# Minibinder design against a DUF4174 domain

The target is a DUF4174 domain-containing protein from Cyanobacteriota.

Target sequence: MQNEYELSSNVKKSLDAYKWNNRLLLVFAPNEDSSAYQQQMQRFQGKQAQLSDRDLLVFELLAQGISRINGQSITPKEAAQVRKRFNVGSQEFRVILVGKDGTAKRRDRTPVSPEVIFKEIDAMPMRRQEMNSRRG

Starting binder, the first reference: EDLYDKLTDKERKKYAERAPKMMPKMKRAIRRLARKTGDPALVEKERKKYQKGMDKQLEKFMKDMIKERKKKGDGDEEA

Nothing here is measured: all structures and effects on binding are computed predictions.

## The binder's helices beside target W20 and P125

The first mutant combines E1G at the binder's N-terminus, Y15H in helix 1 and L58K in helix 2, and is predicted to diminish binding. In the reference, binder E1 forms a salt bridge with target R85, Y15 hydrogen-bonds to target D101, and L58 rests on target W20. The mutant cannot be placed reliably on the target. A charged lysine may suit the tryptophan less than leucine does, but no single edit can be blamed.

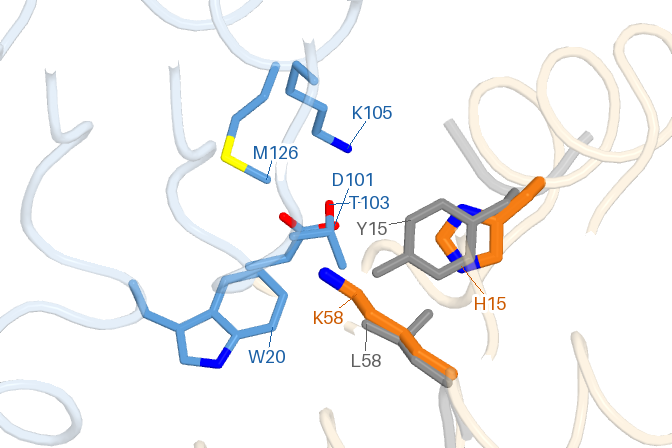
Y15H and L58K near target W20, D101 and M126, overlaid on the reference pose, with old side chains gray, new ones orange and target residues blue. These views use one predicted model apiece and draw its polar contacts as dashes; the description keeps to bonds found in a majority of the models.

P20T, in helix 1, leaves predicted binding about the same and is not kept. The proline lies against target P125 and M126. Threonine keeps those contacts, reaches target Q129 and hydrogen-bonds to the backbone of target M126, yet these additions bring no clear benefit.

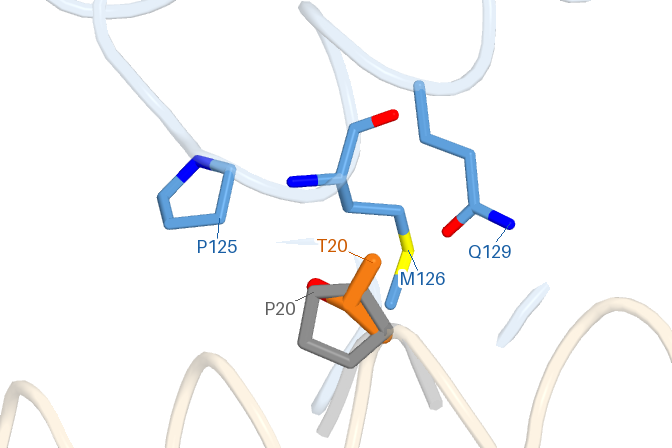
P20T beside target P125, M126 and Q129.

M23Q, further along helix 1, is predicted to diminish binding. The methionine sits against target W20, and with glutamine the model finds no dependable binding arrangement. The side chains are similar in length, so the likely problem is a polar amide where the indole ring favors a nonpolar partner.

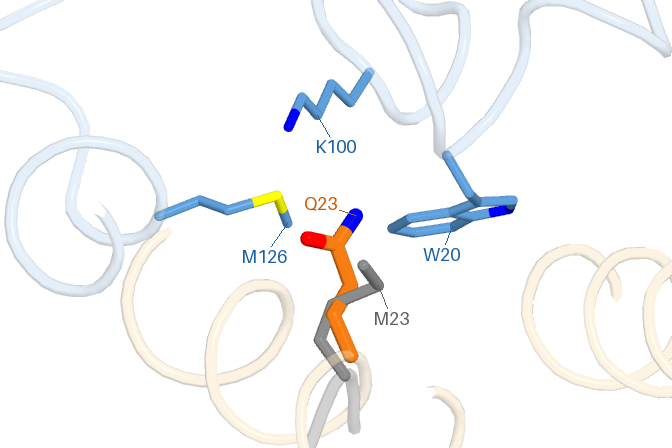
M23Q overlaid on the reference pose, near target W20, K100 and M126.

In helix 2, M54L is predicted to diminish binding. Binder M54 also contacts target W20, and the mutant's placement is uncertain. Leucine is still hydrophobic, which suggests that shape matters: its branched end may not fit where the flexible methionine does.

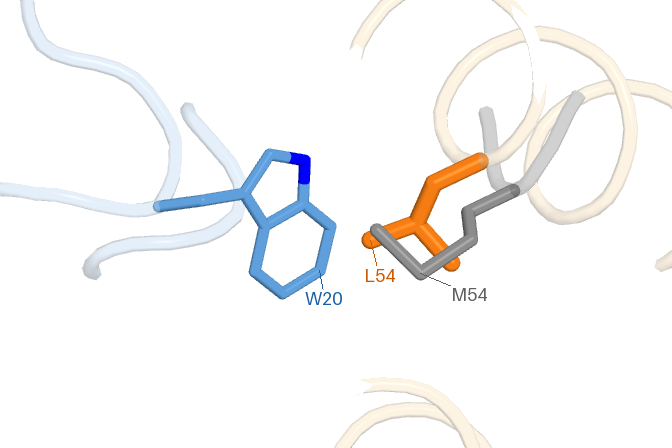
M54L beside target W20.

The helix 1 edit A16Y is expected to diminish binding. Alanine lies against target P125, while the tyrosine mutant yields no convincing complex. There may be too little room for an aromatic ring. The starting design remains the reference.

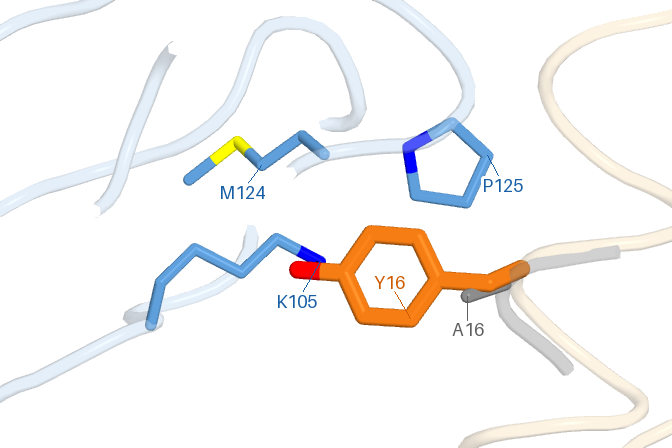
A16Y near target K105, M124 and P125.

P20A, in helix 1, is predicted to boost binding and becomes the reference. Alanine touches target P125 and M126, as proline does. Elsewhere, binder E17 now meets target P125, and binder K27 approaches the like-charged target K100. Since threonine is neutral here, removing proline is evidently not enough. Alanine's small size and strong helix preference may seat helix 1 better than either alternative.

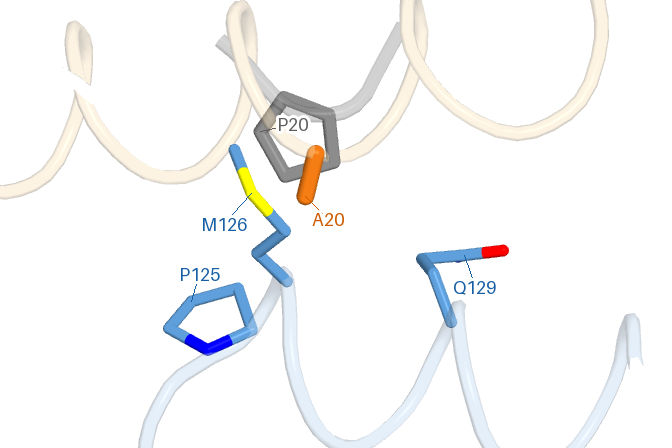
P20A beside target P125, M126 and Q129.

## The binder's tail and the edge near target N21

D76P, in the binder's C-terminal loop, is predicted to diminish binding and is dropped. Neither aspartate nor proline makes lasting contact with the target, so the contacts do not explain the result.

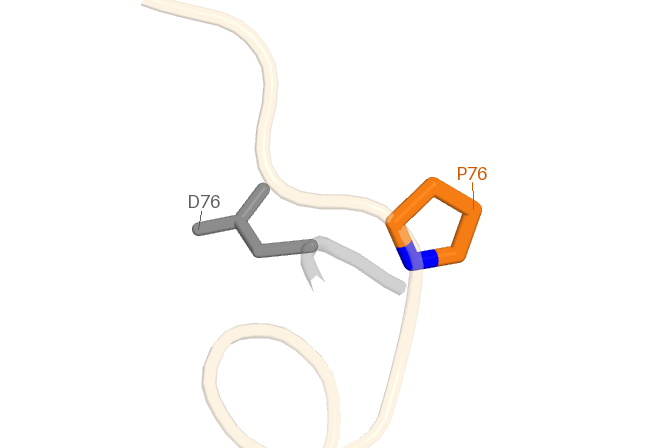
D76P, with the old binder overlaid on the new pose and no target residue near enough to draw.

With R47F in helix 2, binding is predicted to diminish, so arginine stays. It only grazes target N21, whereas phenylalanine presses against that residue. The binder also shifts, and its Q51 gains a hydrogen bond to the backbone of target D16. This polar edge may be a poor home for a phenyl ring, or the shift may cost more than the new contacts return.

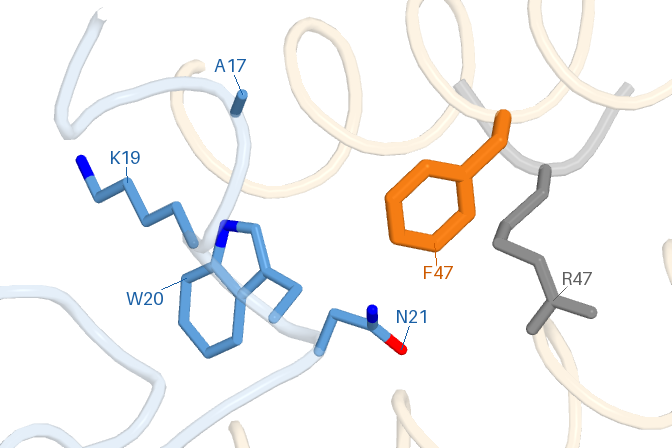
R47F near target A17, K19, W20 and N21.

## Helix 1 against target W20, M126 and K105

M23F is predicted to boost binding and is carried forward. In the reference, methionine touches target W20 and M126. Phenylalanine has the same partners, and its broad, rigid ring probably covers them better. The close approach of binder K27 to target K100 also disappears, which may relieve some repulsion.

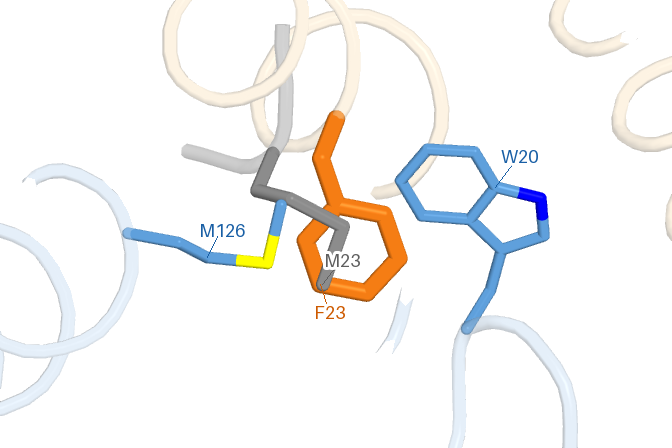
M23F beside target W20 and M126.

A16D is predicted to boost binding greatly, and this mutant becomes the reference. Aspartate retains alanine's contact with target P125 and adds a salt bridge to target K105. It also lies near the negative target D101, but the attraction apparently outweighs that cost. Unlike tyrosine, it seems compact enough to fit while supplying a useful charge.

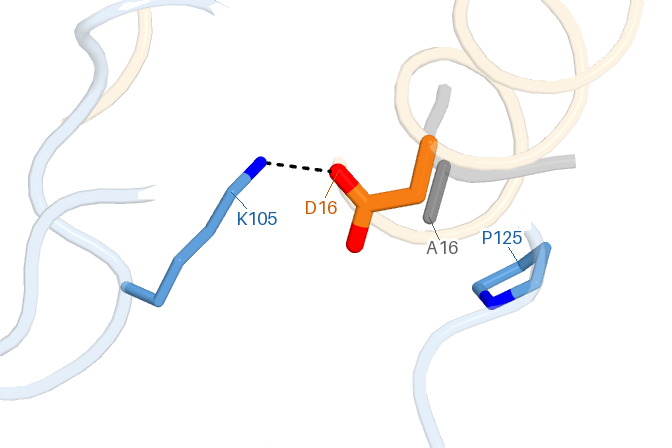
A16D beside target K105 and P125.

F23S is expected to diminish binding sharply, so phenylalanine stays. Without the ring against target W20 and M126, the binder has no well-defined position in the model. Serine is both small and polar. Together with M23Q and M23F, this suggests that position 23 needs hydrophobic bulk.

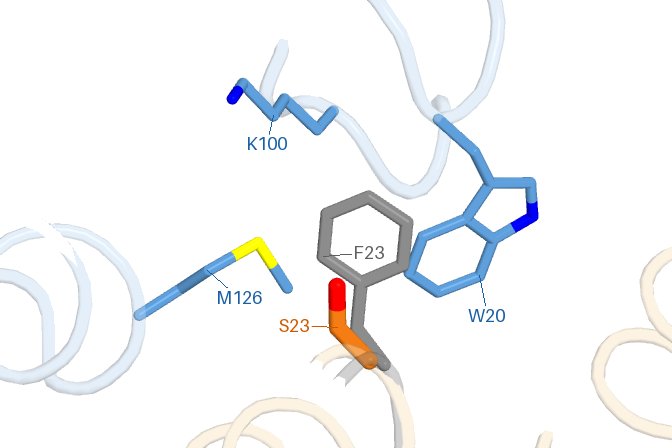
F23S overlaid on the reference pose, near target W20, K100 and M126.

## Around the hydrophobic center

K52I, in helix 2, makes little difference to predicted binding and is not adopted. Neither side chain engages the target consistently, so the lost charge probably matters little to the interface.

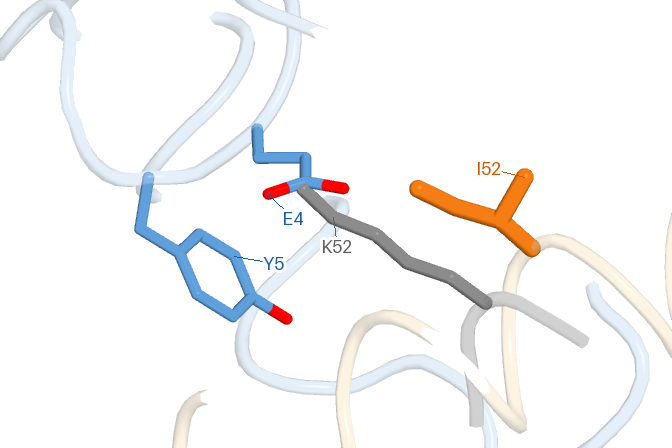
K52I with target E4 and Y5.

Together, the helix 1 edits Y15H, E17V and P24G are predicted to boost binding, and all three enter the reference. Histidine stays against target D101 but loses tyrosine's hydrogen bond to it and the contact with target T103. Valine takes over glutamate's contact with target P125, and glycine gives up proline's glancing touch on target Q129. Binder Y4 gains a hydrogen bond to target K105.

Valine may better match the nonpolar ring of target P125, and losing a proline may relax the binder's helix, but no edit is isolated. Y15H also appears in the first mutant, with the opposite outcome, so its own effect is unknown.

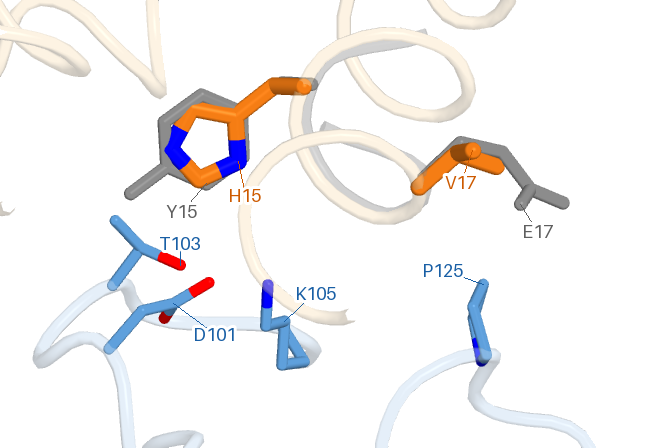
Y15H and E17V near target D101, T103, K105 and P125.

Predicted binding holds steady with L58M in helix 2, and the reference keeps leucine. Both side chains lie against target W20, and in the mutant binder A19 also settles against that ring. Either nonpolar residue appears adequate here.

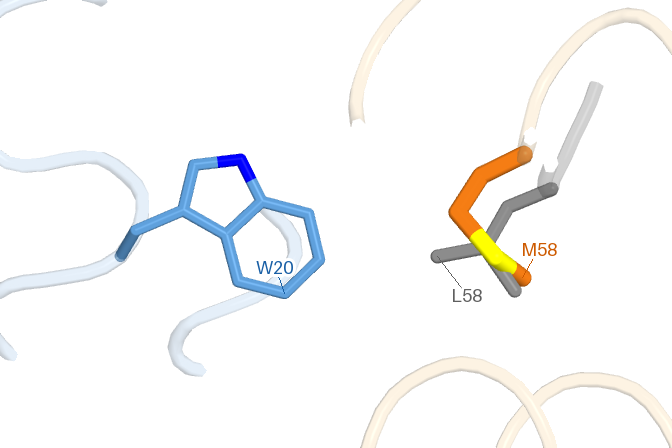
L58M beside target W20.

Q51M, also in helix 2, is predicted to leave binding essentially unchanged and is not kept. Methionine contacts target W20 as glutamine does, and binder R47 gains a hydrogen bond to that tryptophan's backbone. Side-chain length may matter more than polarity at position 51.

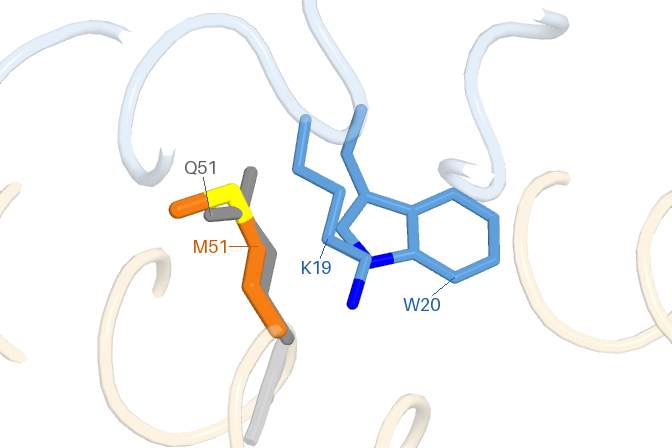
Q51M beside target K19 and W20.

## The N-terminal loop and helix 1

A mutant carrying D5E in the N-terminal loop, with V17K and A19N in helix 1, is predicted to diminish binding severely and is discarded. In the reference, binder D5 forms a salt bridge with target R107, V17 rests on target P125, and A19 brushes target W20, D101 and M126. No trustworthy complex emerges for the mutant. The longer acid could misalign the salt bridge, lysine could disturb a nonpolar contact, or asparagine could crowd a tight space, but these effects cannot be separated.

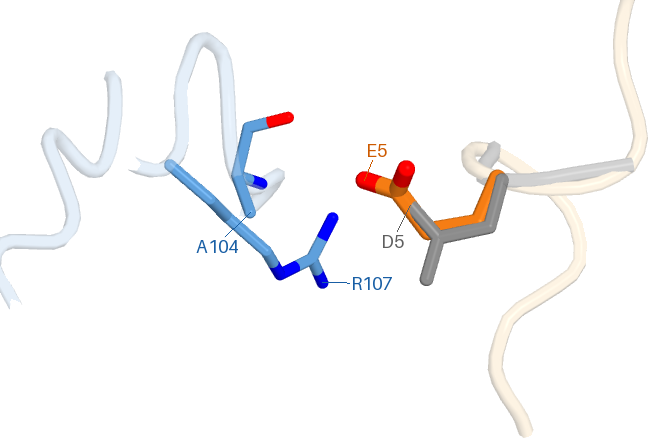
D5E overlaid on the reference pose, near target A104 and R107.

## The whole interface

The best design carries Y15H, A16D, E17V, P20A, M23F and P24G. Together these edits are predicted to boost binding greatly over the start, and the interface is modelled with confidence.

Final sequence: EDLYDKLTDKERKKHDVRAAKMFGKMKRAIRRLARKTGDPALVEKERKKYQKGMDKQLEKFMKDMIKERKKKGDGDEEA

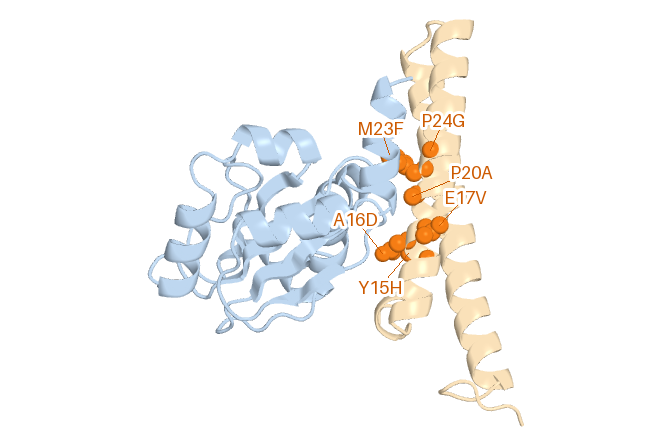
The final complex, with the target pale blue, the binder pale orange and side chains that differ from the start as orange spheres.

The predictions favor a binder that surrounds target W20 with nonpolar side chains: phenylalanine at 23, which also reaches target M126, methionine at 54, and leucine or methionine at 58. Position 51 accepts glutamine or methionine. Against target P125 and M126, alanine is the best residue tried at 20. Binder V17 and H15 contact target P125 and D101 respectively, though they are favored only as part of a combined edit.

Around this center, the predictions favor acids facing the target's basic residues, most clearly binder D16 opposite target K105. Binder D5 pairs with target R107, and binder D55 pairs with target K19 while hydrogen-bonding to target W20, although neither is tested alone. Binder Y4 and R47 add hydrogen bonds to target K105 and N21.

The choices to avoid, on these predictions, are polar residues at 23, a bulky ring at 16, leucine at 54, phenylalanine at 47 and, for no evident reason, proline at 76.